Varying a minibinder against an acyl carrier protein

A phenylalanine stands out from a helix of the target, an acyl carrier protein from Planctomycetota, with a leucine and an isoleucine nearby and acidic side chains around them. An 87-residue minibinder was modelled against this surface. All structures and outcomes described here were computed, and none was measured in an experiment.

Target sequence: MALAQEEIFEKVQAALVDALGVDDDEVTRPATLVGDLGAESIDFLDIVFKLEKSFDITIPREELSPEDILTNSQYVQDGVVTADGMAELKRRMPWADLSEFEKSPRVQDFGNLLTVGDLCNYVGSKVGE

Starting binder sequence: SLEGLSPPERSFVIKNNGLVAAISVLFEKYYKPRNEIMAYEAAGTKKGLARAKELKPIMDDYQGRILALLAKRRKLKKKFKEYQASQ

In silico complex, binder last:
Amino acid sequence: MALAQEEIFEKVQAALVDALGVDDDEVTRPATLVGDLGAESIDFLDIVFKLEKSFDITIPREELSPEDILTNSQYVQDGVVTADGMAELKRRMPWADLSEFEKSPRVQDFGNLLTVGDLCNYVGSKVGE
Amino acid sequence: SLEGLSPPERSFVIKNNGLVAAISVLFEKYYKPRNEIMAYEAAGTKKGLARAKELKPIMDDYQGRILALLAKRRKLKKKFKEYQASQ
Repeated sequence: MALAQEEIFEKVQAALVDALGVDDDEVTRPATLVGDLGAESIDFLDIVFKLEKSFDITIPREELSPEDILTNSQYVQDGVVTADGMAELKRRMPWADLSEFEKSPRVQDFGNLLTVGDLCNYVGSKVGE
Repeated sequence: SLEGLSPPERSFVIKNNGLVAAISVLFEKYYKPRNEIMAYEAAGTKKGLARAKELKPIMDDYQGRILALLAKRRKLKKKFKEYQASQ
């Protein structure tokens, strides 16, 4: 398990370096994909392609970006995720650390919550299927 | 907005936006056969599996075109980053 987790990190790091043009040492588990590494929405698609190939898995777009939740008026009011919305996000994304986002859950901040560590956890959940 | 951008910055923004738009369109075209293939393979019927085989080269073509444009955009961003560093 420890070796598998380090192998996952190394492959994820390689994908991020290749897709984003960042240095290896910028890719740390707490680094955010958007805020720290400069990922844009289109880079996310490149990253997914590379991860699918590297790990021989399928990554449905909606699993990493739950747009159906973030655009649903039941789950979002005045740009803020409701308690029902947060519960649904946690159910859909058990691999992500939402603890900081939950303190002030503005939709505009959602895109910057995902870290390299979260992505590694996601991949780990997919290869463990 | 292009307002207040130097000619090299304006050129980068125009080219980058064009690539992003083209890539986005290709992804829409890619996901349709990809999702159909996944559904047919999950169902496992003879007719569905035959249809999935017909769709795979279509999906693969869109994937190849997407990867080519993504690489082109990464090159564009790298050259612009080098330009900015030289200023």

The binder began with two helices against the target. From the first, I23 met target I42, F27 and Y30 met the phenylalanine, F49, and Y31, R34 and M38 reached target R61, E52 and T58, respectively. From the second, Q63, I66 and L67 gathered around target F49, while L70, R73 and R74 faced acidic residues. Every mutation below was made in the binder, each time starting from the best design so far.

1. When M38→Q and R74→L were introduced, the predicted verdict for binding was improvement. On the first helix, methionine had rested against target T58, and the glutamine amide formed a hydrogen bond to it. On the second, leucine gave up the arginine's salt bridge to target D18 and settled against G21, a loop glycine whose lack of a side chain allows close approach. Either change could have supplied the gain, and both were carried forward.

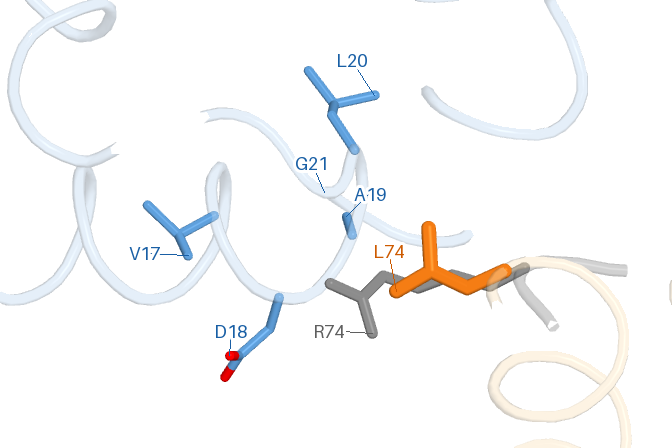
R74→L beside target V17, D18, A19, L20 and G21, with the old side chain in gray, the new one in orange and target residues in blue. These views use one predicted model apiece and draw its polar contacts as dashes; the discussion ignores those that don't recur across predictions.

2. The variant with Y30→F and R73→Y was compared with the best design so far, and its predicted binding was judged far worse. Position 30 stayed against target F49 without its hydroxyl. Tyrosine at 73 touched target I42 and hydrogen-bonded to D43, but the arginine's salt bridges to E40 and D43 were gone. Losing a positive charge beside these acids was a plausible cause, although the two mutations were not separated.

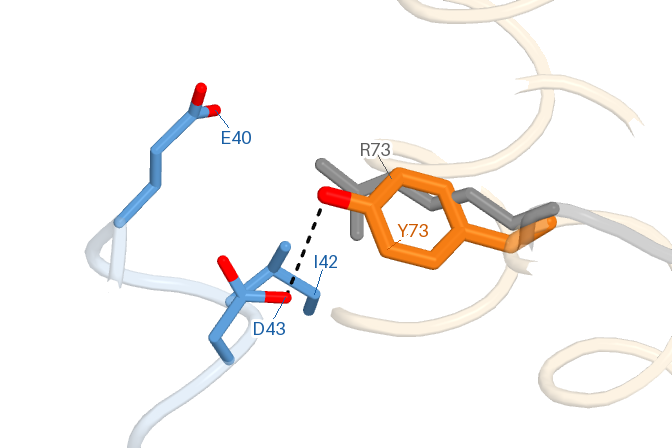
R73→Y with target E40, I42 and D43.

3. Under Y30→L and L67→F, modelled binding to the target was far worse. Leucine at 30 still reached target F49, whereas phenylalanine at 67 left that ring and only grazed K50. Binder F27 and I66 also lost their hold on F49. The packing around the ring seemed to have loosened as a whole, and a new contact between binder L74 and target L20 did not make up for it.

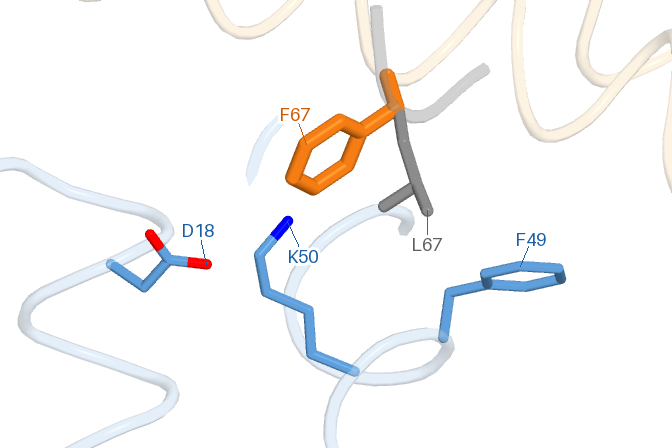
L67→F with target D18, F49 and K50.

4. With Q38→Y and I66→Y in place, the target was predicted to be engaged about as well as by the best design so far. Y38 lost the hydrogen bond to target T58, Y66 merely brushed target L45 and F49, and binder F27 and Y30 came away from F49. In return, binder Y31 lay against target R61 and hydrogen-bonded to its backbone, while binder L70 reached target L45. Gains and losses may have cancelled, and neither mutation was kept.

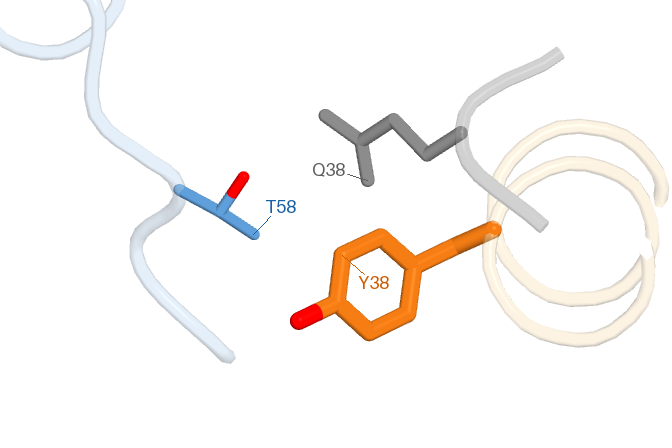
Q38→Y beside target T58.

5. For F27→G and R34→F, computed binding improved relative to the best design so far. Phenylalanine at 34 exchanged a salt bridge with target E52 for contact with T58 and P60, where proline offers a good surface for an aromatic ring. Glycine at 27 gave up F49 and most contact with target L45, but binder Y31 now lay against L45, perhaps using the vacated space. Binder Q38 lost its hydrogen bond to T58. Both mutations were carried forward, their separate contributions unknown.

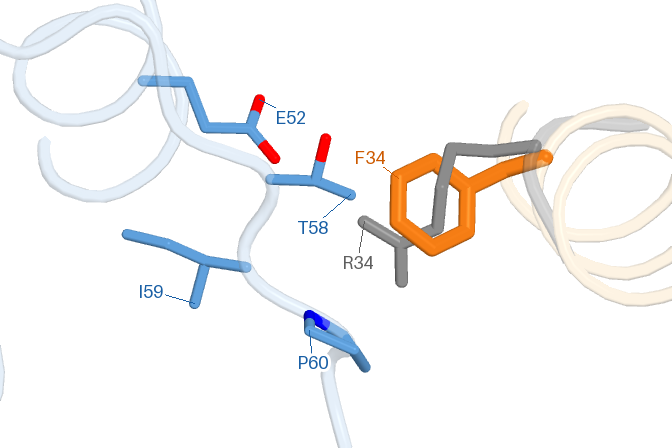
R34→F with target E52, T58, I59 and P60, the old binder laid onto the new pose.

6. When I66→V and L70→Y were introduced, the predicted verdict was essentially no change. The smaller valine still touched target F49. Tyrosine at 70 kept the leucine's contacts with target I42 and D46, added L45 and hydrogen-bonded to the target backbone, while binder R73 slipped off I42. A richer set of contacts thus brought no clear advantage, and the variant was set aside.

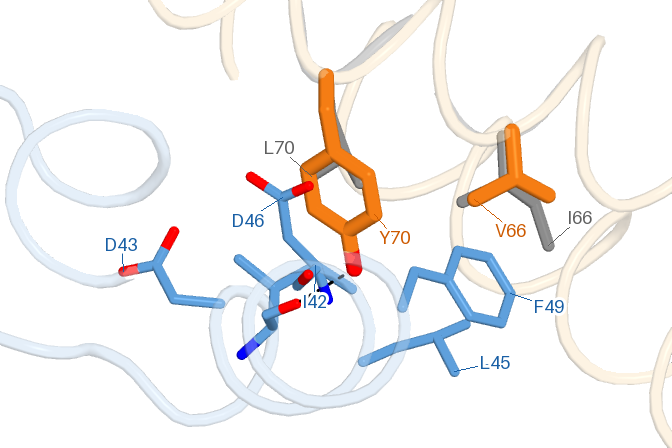
L70→Y and I66→V with target I42, D43, L45, D46 and F49.

7. The variant carrying F34→M and Q63→I was judged far worse in predicted binding than the best design so far. Methionine found no lasting partner where the ring had covered target T58 and P60, suggesting that a flexible chain suited this loop poorly. Isoleucine at 63 remained on target F49, but binder Y30 and I66 both lost that contact, so the damage could have come from either site.

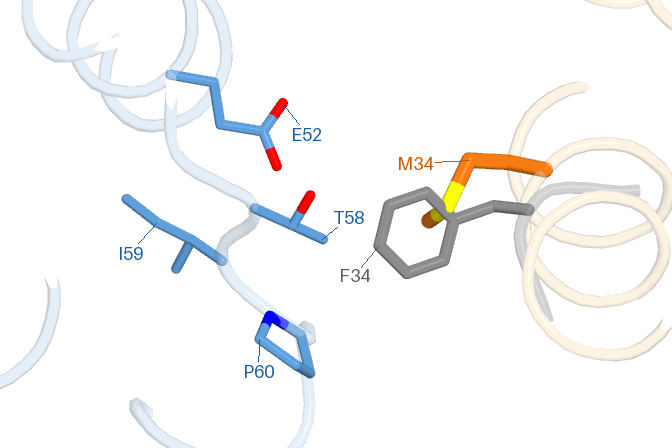
F34→M with target E52, T58, I59 and P60.

8. Under I66→A alone, predicted binding to the target was better. Alanine still touched target F49 despite its size, and binder Y30 and Q63 each gained a hydrogen bond to target E52, although binder L70 left I42. Trimming this second-helix side chain probably let its neighbours settle into better positions around the ring. Here the gain belonged to a single mutation, which was carried forward.

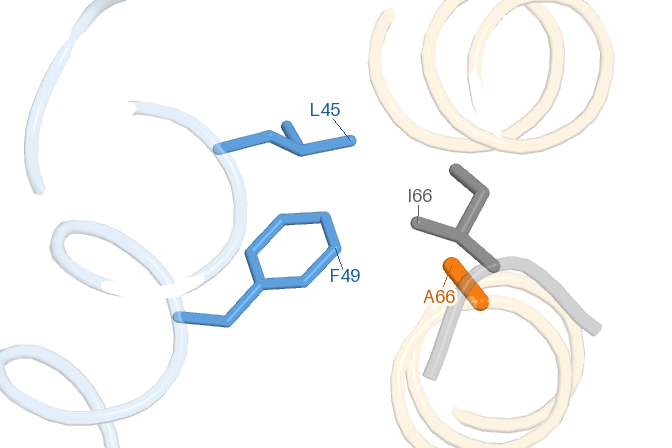
I66→A with target L45 and F49.

9. With Q63→S and L74→D in place, the target was engaged far worse in the model than by the best design so far. Serine stayed near target F49 but lost the hydrogen bond to E52, presumably for lack of reach. Aspartate at 74 replaced the contact on target G21 with a negative charge close to D46, and binder K77 lost its salt bridge to target E40. Repulsion from this acidic surface likely contributed.

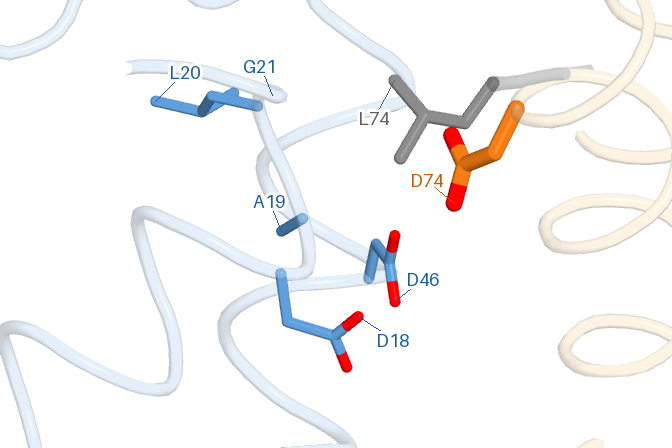
L74→D with target D18, A19, L20, G21 and D46.

10. For K77→Y, predicted binding deteriorated relative to the best design so far. The lysine, on the second helix, had formed a salt bridge with E40 in a target loop, whereas tyrosine made no stable contact. With no accompanying mutation, this was direct support for the value of a positive charge here, and lysine stayed.

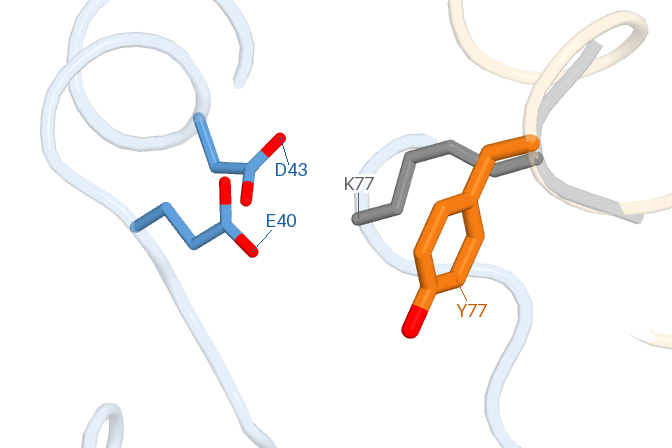
K77→Y with target E40 and D43.

11. When A42→K was introduced, the computed verdict for binding was no appreciable change. Binder position 42, on the first helix, had no sustained contact with the target as either alanine or lysine. An extra positive charge apparently offered little without an acidic partner in reach, and alanine was retained.

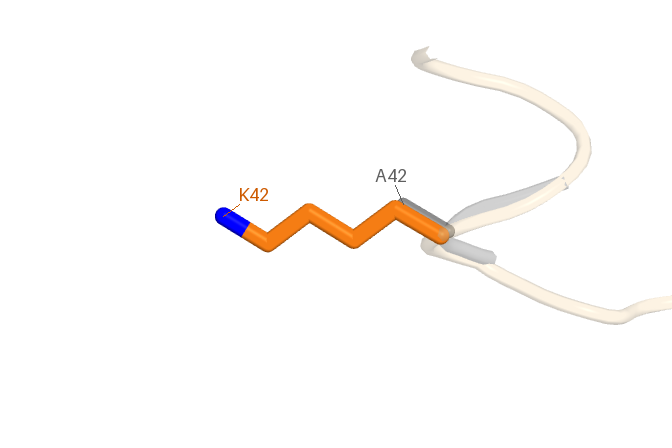
A42→K, with no target residue close enough to be drawn.

12. The variant with R73→N and L74→V was set against the best design so far, and its predicted binding was judged far worse. Short, neutral asparagine lost the salt bridges to target E40 and D43 and scarcely reached I42. Valine left target G21 and only skimmed A19. Farther away, binder Y30 and Q63 lost their hydrogen bonds to target E52, and Y30 left F49. As in variant 2, removal of R73 accompanied a large decline, again alongside another mutation.

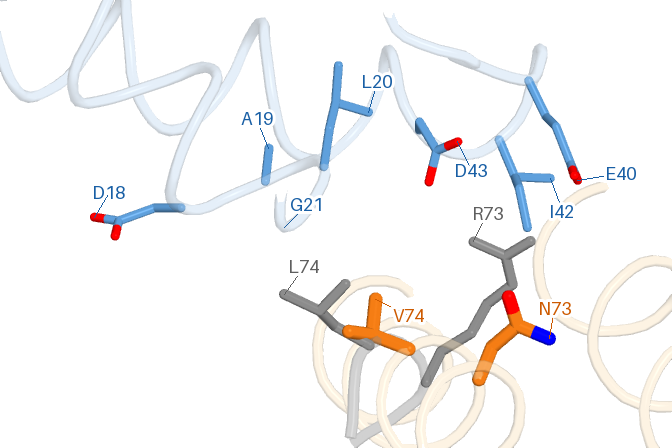
R73→N and L74→V with target D18 to G21, E40, I42 and D43.

13. Under I23→V and Y30→S, binding was expected to be far worse. Valine preserved the contact with target I42, but serine reached neither F49 nor E52, which the tyrosine had engaged through packing and a hydrogen bond. Binder Q63, A66 and L70 also lost contacts with target E52, F49 and D46, respectively, despite some new packing by L67 and L70. The contacts pointed toward the missing tyrosine without clearing the valine.

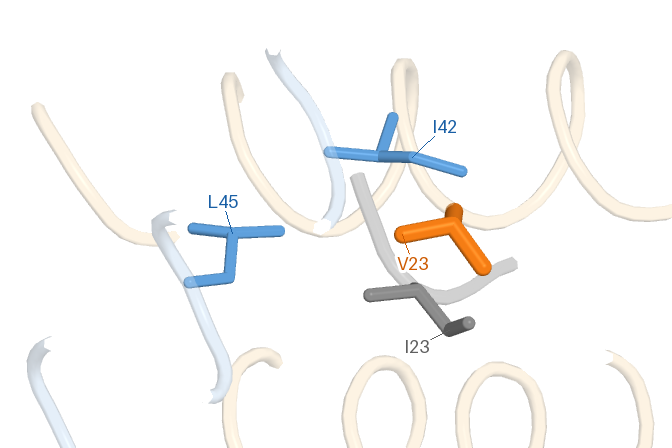
I23→V with target I42 and L45.

14. With I23→N and Q63→V in place, predicted engagement of the target was far worse than with the best design so far. The variant could not be placed reliably, so its contacts offered no explanation. Previously, I23 had rested on target I42, and Q63 had touched target F49 while hydrogen-bonding to E52. A polar amide may have suited the first site poorly, and a valine side chain could not supply that hydrogen bond.

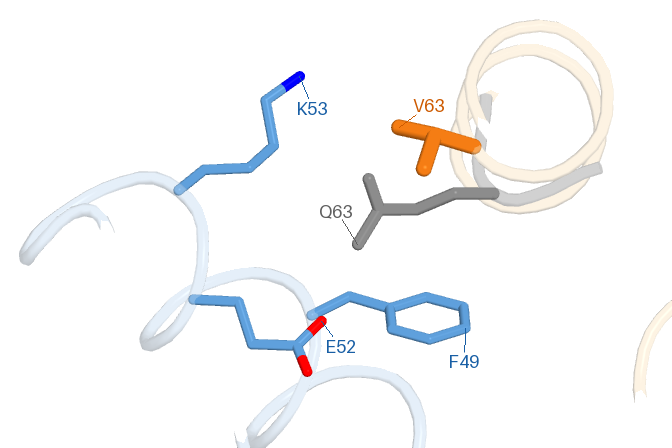
Q63→V with target F49, E52 and K53, the variant laid onto the earlier design's pose.

15. For G27→W and L70→K, modelled binding deteriorated sharply relative to the best design so far. Again no trustworthy arrangement of the complex emerged, leaving any explanation tentative. Glycine had lain just within reach of target L45, where tryptophan might have crowded binder Y31. Leucine had leaned on target D46, and although lysine could in principle pair with that acid, it might also have brought charge beside nonpolar I42.

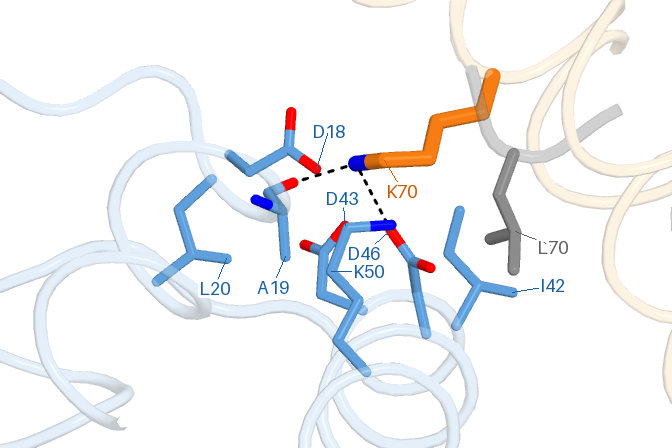
L70→K with target D18, A19, L20, I42, D43, D46 and K50.

16. When Y31→M and L67→Y were introduced, the predicted verdict was severe impairment. Methionine kept contact with target R61 but lost L45. Tyrosine at 67 stayed on target F49 and shifted from K53 to K50, forming a hydrogen bond there. Meanwhile, binder E28 lost its salt bridge to target R61, and binder Q63 its hydrogen bond to E52. As in variant 3, a ring at 67 may have been too bulky, though the loss of Y31 could matter as much.

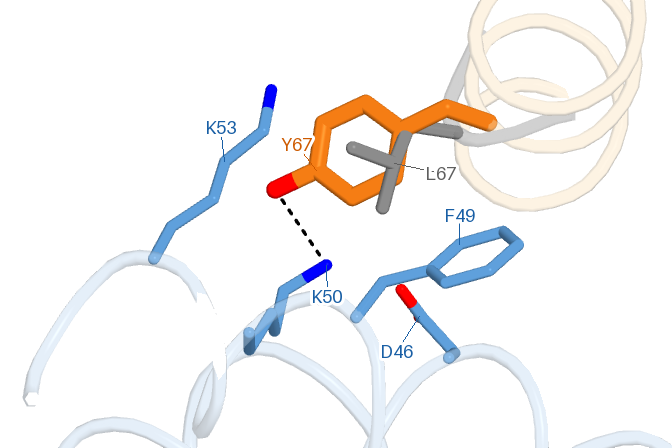
L67→Y with target D46, F49, K50 and K53.

17. The variant with L70→F and K78→Y was judged about equivalent in predicted binding to the best design so far. Phenylalanine spread from target D46 onto I42 and L45, while binder R73 lost I42, echoing the trade in variant 6. Lysine at 78 had only grazed target G21, and tyrosine found no regular partner. Neither mutation was kept.

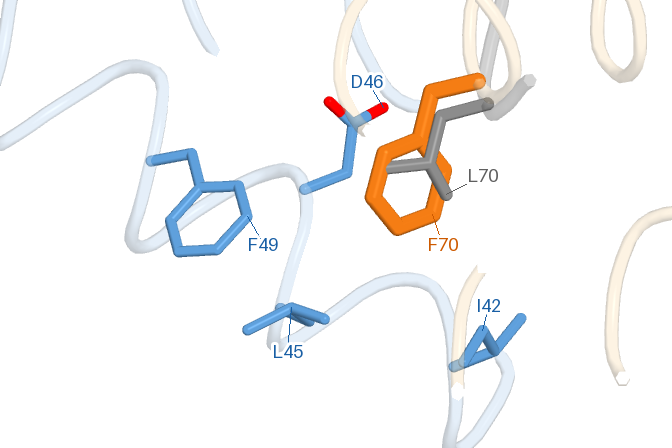
L70→F with target I42, L45, D46 and F49.

The best design overall was variant 8, which carried F27→G, R34→F, M38→Q, I66→A and R74→L. Its predicted binding was far better than that of the start, and its interface was modelled with confidence.

Final binder sequence: SLEGLSPPERSFVIKNNGLVAAISVLGEKYYKPFNEIQAYEAAGTKKGLARAKELKPIMDDYQGRALALLAKRLKLKKKFKEYQASQ

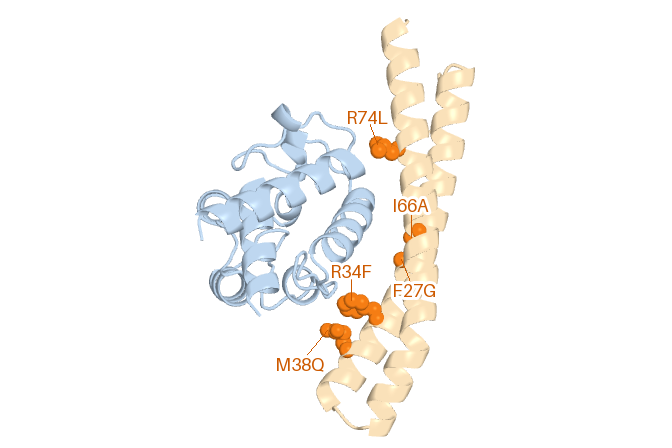
The whole final complex, with the target in pale blue, the binder in pale orange and side chains that differ from the start as orange spheres.

Against this target, the predictions favor a close-fitting collar around F49, built from binder Y30, Q63, L67 and a small alanine at 66, with Y30 and Q63 also hydrogen-bonding to target E52. Beside it, they favor nonpolar V20 and I23 on target I42, Y31 across target L45 and R61, and an aromatic ring at 34 on target T58 and P60, paired with glycine at 27. Charges are favored where they have partners: binder R73 at target E40 and D43, K77 at E40, and E28 at R61. Leucine suits position 74 against target G21, while position 70 accepts leucine or an aromatic ring.

The predictions disfavor removing the positive charge at 73 or 77, placing an acid at 74, replacing Y30 or Q63, or putting a ring at 67. Tryptophan at 27 together with lysine at 70 also fared poorly. Most of these preferences rest on paired mutations, so the most direct guidance is to keep alanine at 66 and lysine at 77.